The surface that the binder covers on the divalent-cation tolerance protein CutA, from Pseudomonadota, is a patch of strands and neighbouring loops carrying aromatic rings, prolines and glutamates. The binder is a helical minibinder of 67 residues, which meets this patch mainly through its first helix.

Target sequence: MAVLIVFSTFPDTASARKAAGRLVEEGAAACASILPGVSSIYRWQGKIEESSEVLLMIKTTQDAYTRLESSLMGCHPYELPEILAVRTEAGLPGYLEWVAEATAHNNK

Starting binder sequence: NEYDWLAGYSPEEQRRIIIMLEINHIRREMAKVKREMKKASGEEREKLAAEYAELEREVEALRALLQ

Every structure and binding outcome here is predicted by computer, not measured. Each trial makes a mutation in the current lead, the best binder so far, and is judged against it.

Trial 1. What does N24D, in the binder's first helix, do to the starting design?

Prediction: It comes out far ahead and becomes the current lead. Like asparagine, aspartate rests against target Y78 and hydrogen-bonds to the backbone of target E79 and L80, but it also fits against E79. A charged carboxylate plausibly accepts hydrogen bonds from backbone NH groups better than a neutral amide does.

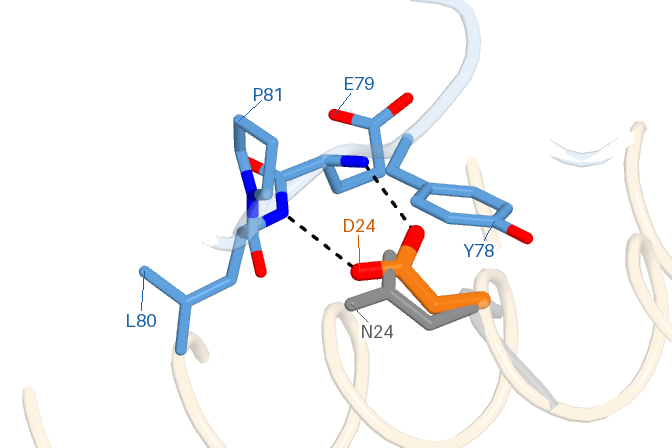
N24D with the old side chain in gray, the new one in orange, and target Y78, E79, L80 and P81 in blue. The close-ups each come from a single predicted structure, whose polar contacts are dashed; the text follows the consensus of the predictions, so the two can differ.

Trial 2. How does D24W fare at the same position?

Prediction: It falls far behind. Aspartate's backbone hydrogen bonds give way to a complex that cannot be modelled reliably, suggesting that a bulky indole does not fit against this target loop.

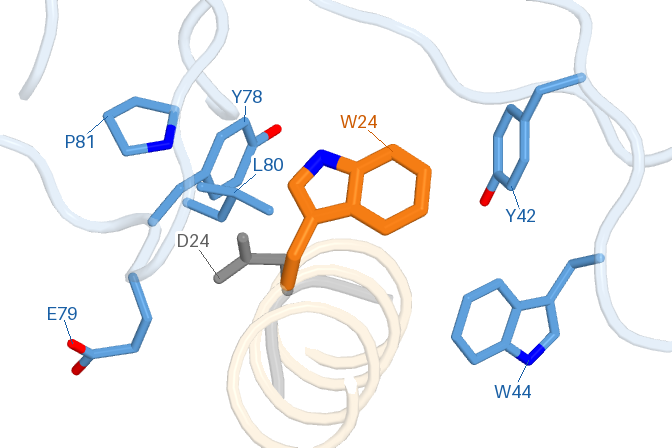
D24W with target Y42, W44, Y78, E79, L80 and P81.

Trial 3. What follows from A50R in the second helix?

Prediction: The effect is neutral, and A50 stays. Neither side chain makes lasting contact with the target, so the added charge presumably has no partner there.

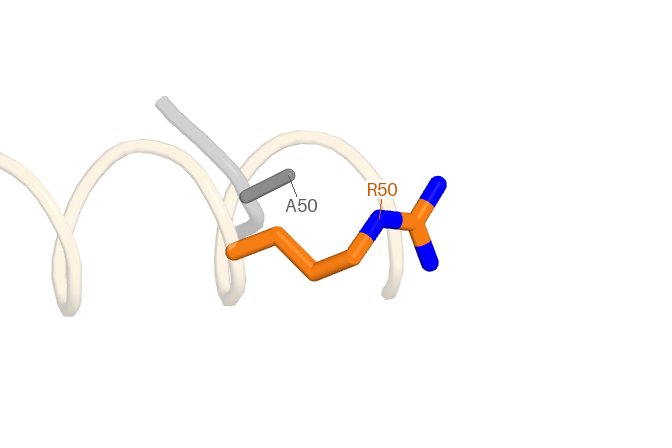
A50R, with no target residue near enough to draw.

Trial 4. What is the effect of E29S in the first helix?

Prediction: It comes out about level and is not kept. Glutamate sits near the like charge of target E49, while serine has no stable contact. Any repulsion it removes appears to matter little.

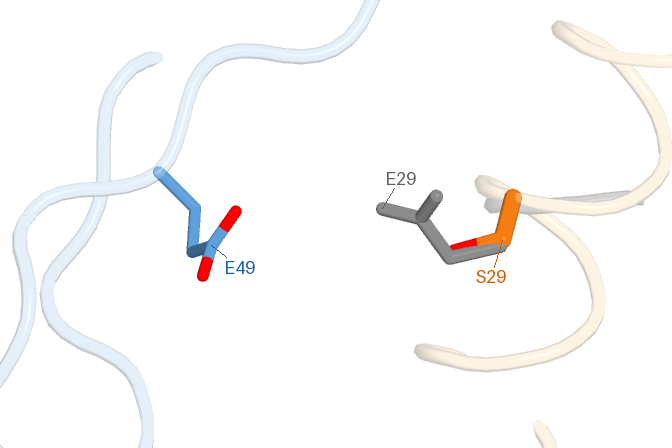
E29S beside target E49.

Trial 5. How does E22V, also in the first helix, compare?

Prediction: Little changes, so E22 remains. Both side chains lie against target W44, a contact that seems not to need the charge.

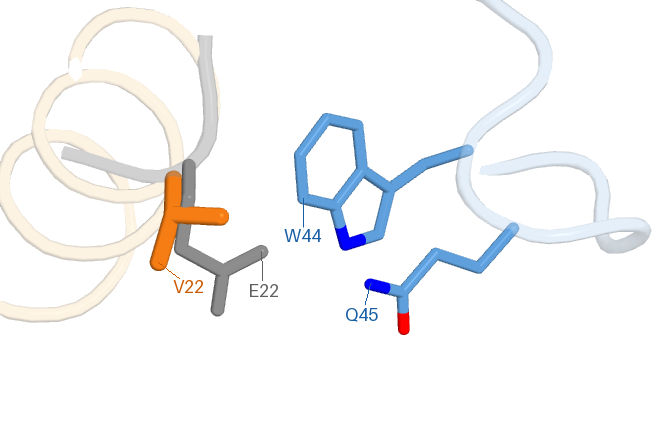
E22V with target W44 and Q45.

Trial 6. What happens with A31M, further along that helix?

Prediction: It roughly ties with the current lead and is set aside. Methionine keeps alanine's contact with target P11. Binder K32 gains a salt bridge to target E49 and a hydrogen bond to the backbone of target E50, without evident net benefit.

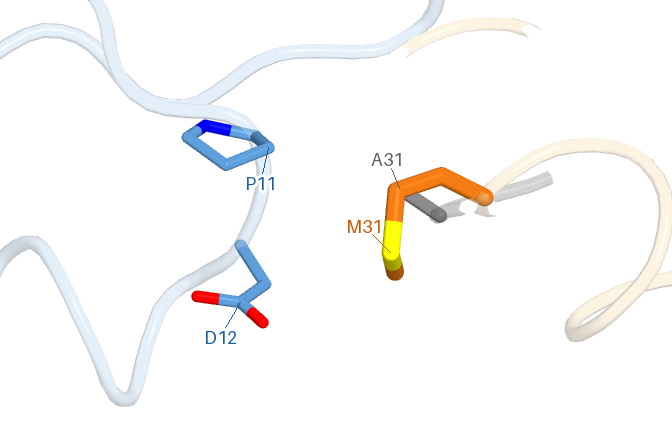
A31M near target P11 and D12.

Trial 7. And R35T, a helical turn beyond?

Prediction: The effect is negative. Arginine only grazes target P11 and S52, and threonine loses that contact, though binder K32 gains a hydrogen bond to target E50's backbone. These contacts do not readily explain the loss.

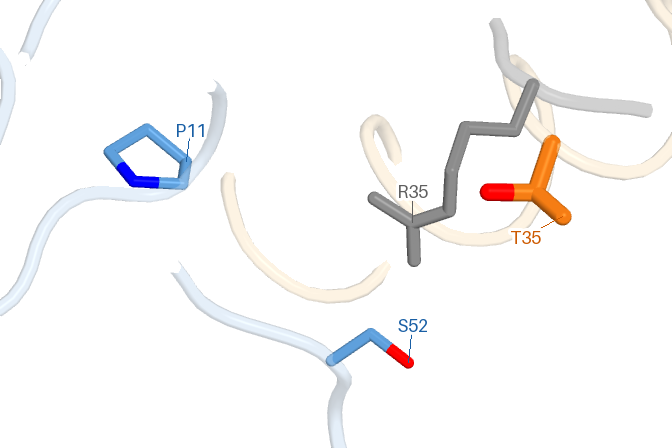
R35T with target P11 and S52.

Trial 8. What does R28L do in the middle of the first helix?

Prediction: The designs finish about even, and R28 is retained. Arginine lies across target Y42, S51 and Y78 and forms a salt bridge with target E53. Leucine touches the same residues without the bridge, so nonpolar packing may compensate.

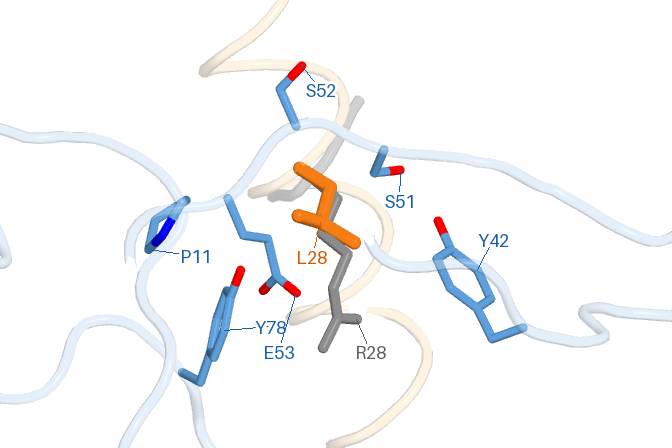
R28L among target P11, Y42, S51, S52, E53 and Y78.

Trial 9. What if D24E lengthens the acidic side chain?

Prediction: The effect is strongly negative. No dependable binding arrangement emerges. Since the charge is unchanged, the extra methylene probably carries the carboxylate past the spot where aspartate meets the target backbone.

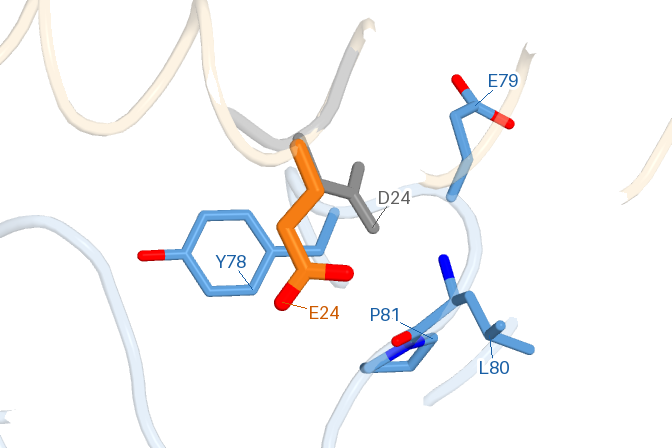
D24E with target Y78, E79, L80 and P81.

Trial 10. How does R28Y, introducing an aromatic ring, turn out?

Prediction: It lands far behind, and the binder can no longer be placed with confidence. A rigid ring may not fit where arginine or leucine settles against target Y42 and Y78.

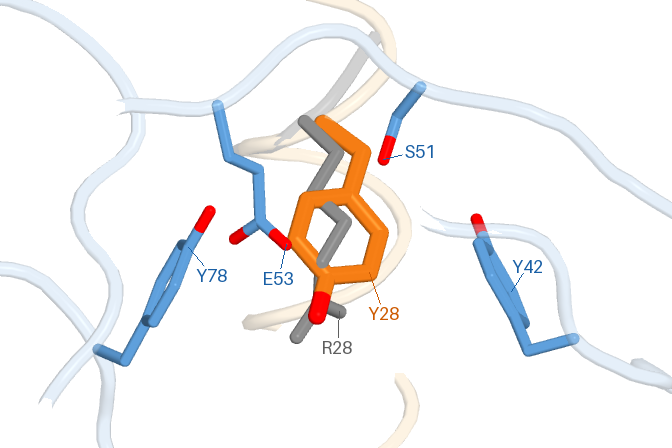
R28Y with target Y42, S51, E53 and Y78.

Trial 11. What comes of shortening a side chain with E22A?

Prediction: The effect is negligible, and the current lead stands. Alanine still touches target W44, as glutamate and valine do, which suggests a tolerant position.

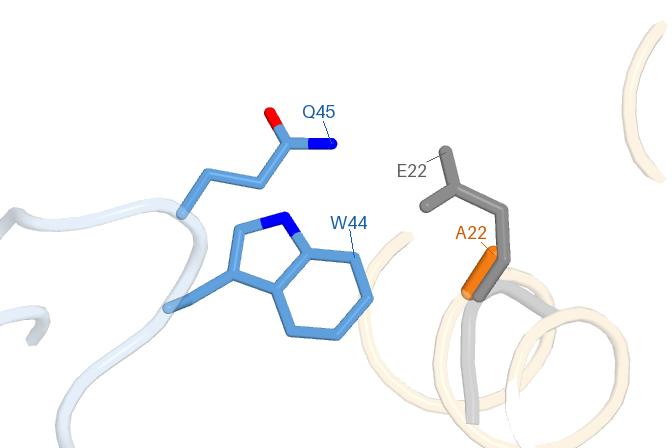
E22A beside target W44 and Q45.

Trial 12. Where does A31L leave the design?

Prediction: It comes out behind. Contact with target P11 persists and binder K32 gains the same bonds as with methionine, but binder R27 stops resting against target Y78. Branched leucine may crowd its neighbour where flexible methionine can bend away.

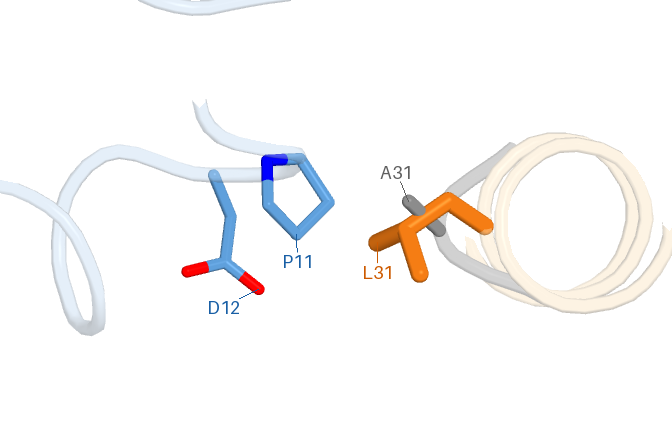
A31L near target P11 and D12.

Trial 13. What does R63Q change in the second helix?

Prediction: It draws level and is not adopted. The salt bridge to target E79 dwindles to a faint contact, while binder R28 gains a hydrogen bond to target Y78. Either the bridge contributes little or the new bond offsets its loss.

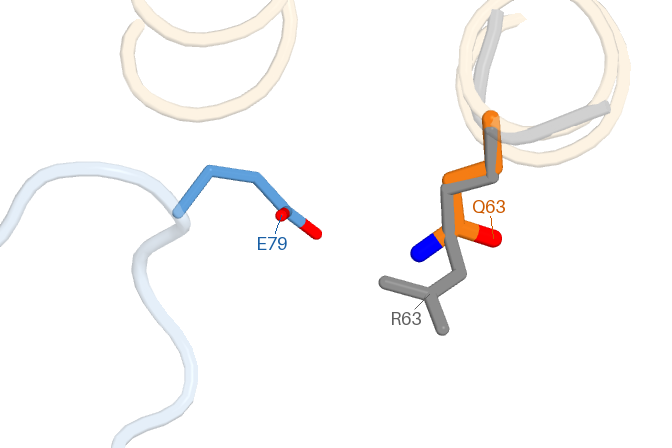
R63Q with target E79.

Trial 14. How does I17Y, early in the first helix, fare?

Prediction: It comes out ahead, joining D24 in the current lead. Isoleucine only brushes target L80, whereas tyrosine settles against it, and binder E2 gains a hydrogen bond to target G46's backbone. The longer side chain probably covers nonpolar surface that isoleucine can hardly reach.

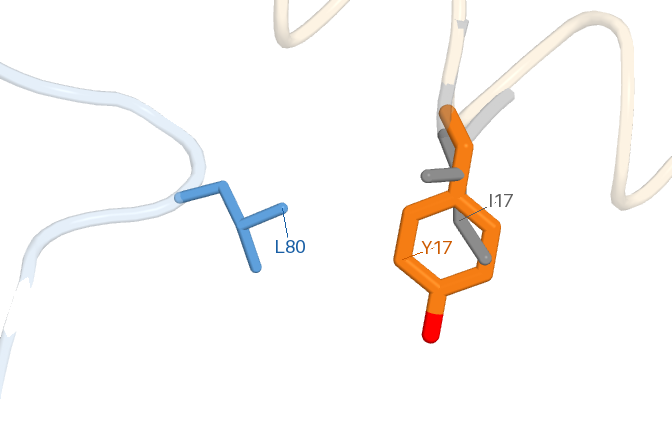
I17Y beside target L80.

Trial 15. What is the result of M20H, a turn away?

Prediction: The effect is negative, so M20 stays. Histidine keeps methionine's contact with target E79 and adds a hydrogen bond to it. That bond may not repay the cost of stripping water from polar groups and replacing a pliable nonpolar chain.

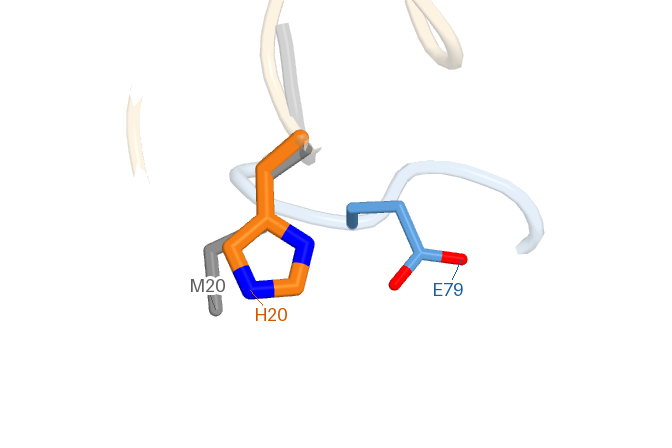
M20H with target E79.

Trial 16. What does R27I do in the first helix?

Prediction: The effect is positive, and the current lead now carries Y17, D24 and I27. Arginine contacts target P77 and Y78 and hydrogen-bonds to P77's backbone. Isoleucine instead nestles against target P11 and Y78, while binder R63 takes over the backbone bond. The design thus seems to gain nonpolar packing while keeping that polar group satisfied.

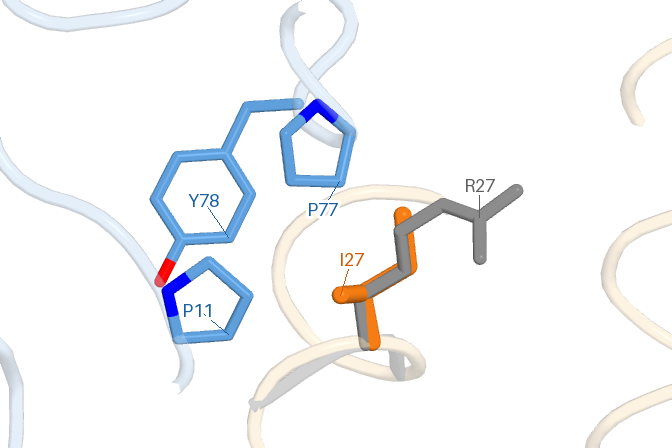
R27I with target P11, P77 and Y78.

Trial 17. In this setting, what happens when D24N restores the starting residue?

Prediction: It drops behind. The hydrogen bonds to the target backbone remain, but the close fit against target E79 goes. Binder L21 replaces binder M20 against target L80, and binder R28 loses a hydrogen bond to target Y78. The carboxylate again appears to be the better backbone partner.

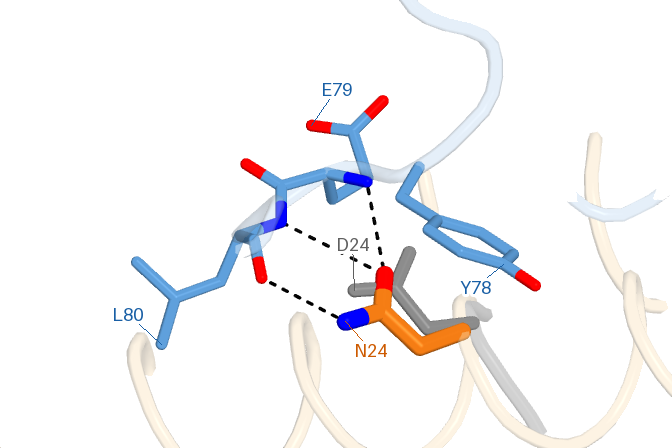
D24N with target Y78, E79 and L80.

Trial 18. How does the smaller serine of D24S compare?

Prediction: It trails far behind. Serine keeps the backbone bonds and the contact with target Y78, but not the fit against target E79. Binder L21, H25 and I27 gain contacts with target L80, E49 and P77, respectively, while binder E2 leaves target W44 and binder R28 loses its bond to Y78. A short, neutral hydroxyl is probably a poor substitute for the carboxylate.

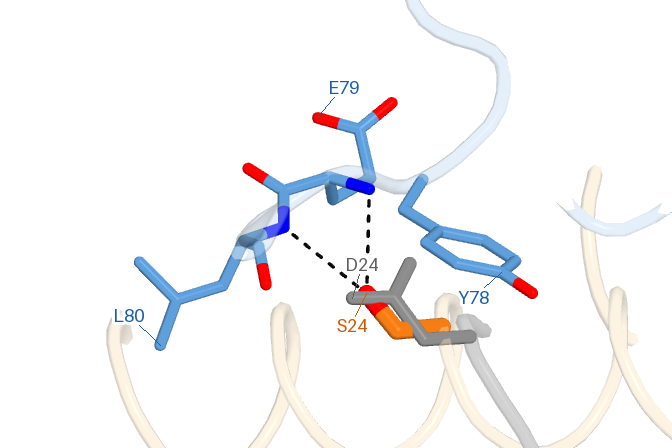
D24S beside target Y78, E79 and L80.

Trial 19. What is the effect of R35L?

Prediction: It is negative, and R35 stays. Arginine skims target P11 and S52, and leucine only S52. Such light contacts explain little, but since threonine also loses, longer-range attraction between arginine and this acidic surface may matter.

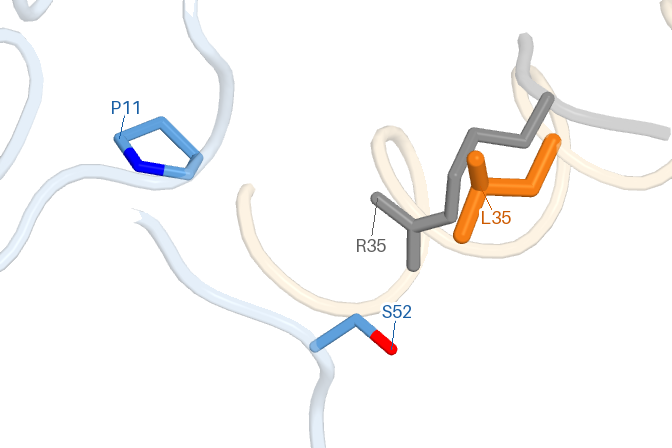
R35L with target P11 and S52.

The best design overall carries I17Y, N24D and R27I. It comes out far ahead of the start in the prediction, with a confidently modelled interface.

Final binder sequence: NEYDWLAGYSPEEQRRYIIMLEIDHIIREMAKVKREMKKASGEEREKLAAEYAELEREVEALRALLQ

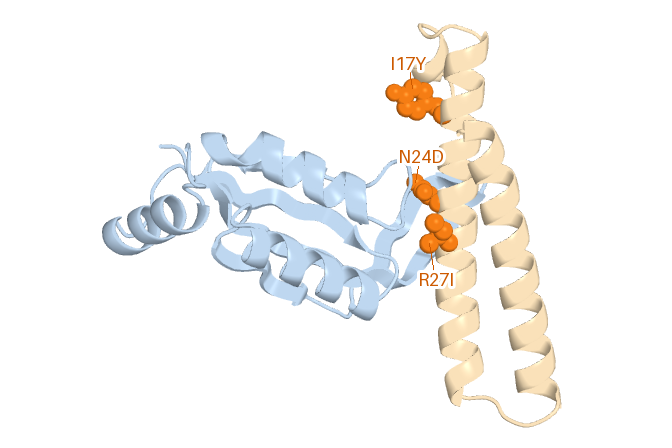
The final complex, with the target in pale blue, the binder in pale orange and the side chains changed by I17Y, N24D and R27I as orange spheres.

Against this target, the predictions favor above all an aspartate at binder position 24, hydrogen-bonded to the backbone of target E79 and L80. Around it they favor side chains that supply nonpolar contact: tyrosine at 17 against target L80, methionine at 20 against target E79 and L80, and isoleucine at 27 against target P11 and Y78. Binder position 28 accepts arginine or leucine over target Y42 and Y78. Binder L21 and H25 cover target W44, although no trial tests them, and binder positions 22, 29, 50 and 63 tolerate the mutations tried.

In the binder, the predictions argue against histidine at 20, tyrosine at 28, leucine at 31, and threonine or leucine in place of R35. They disfavor every alternative tried at position 24, where the target appears to need both aspartate's charge and its length.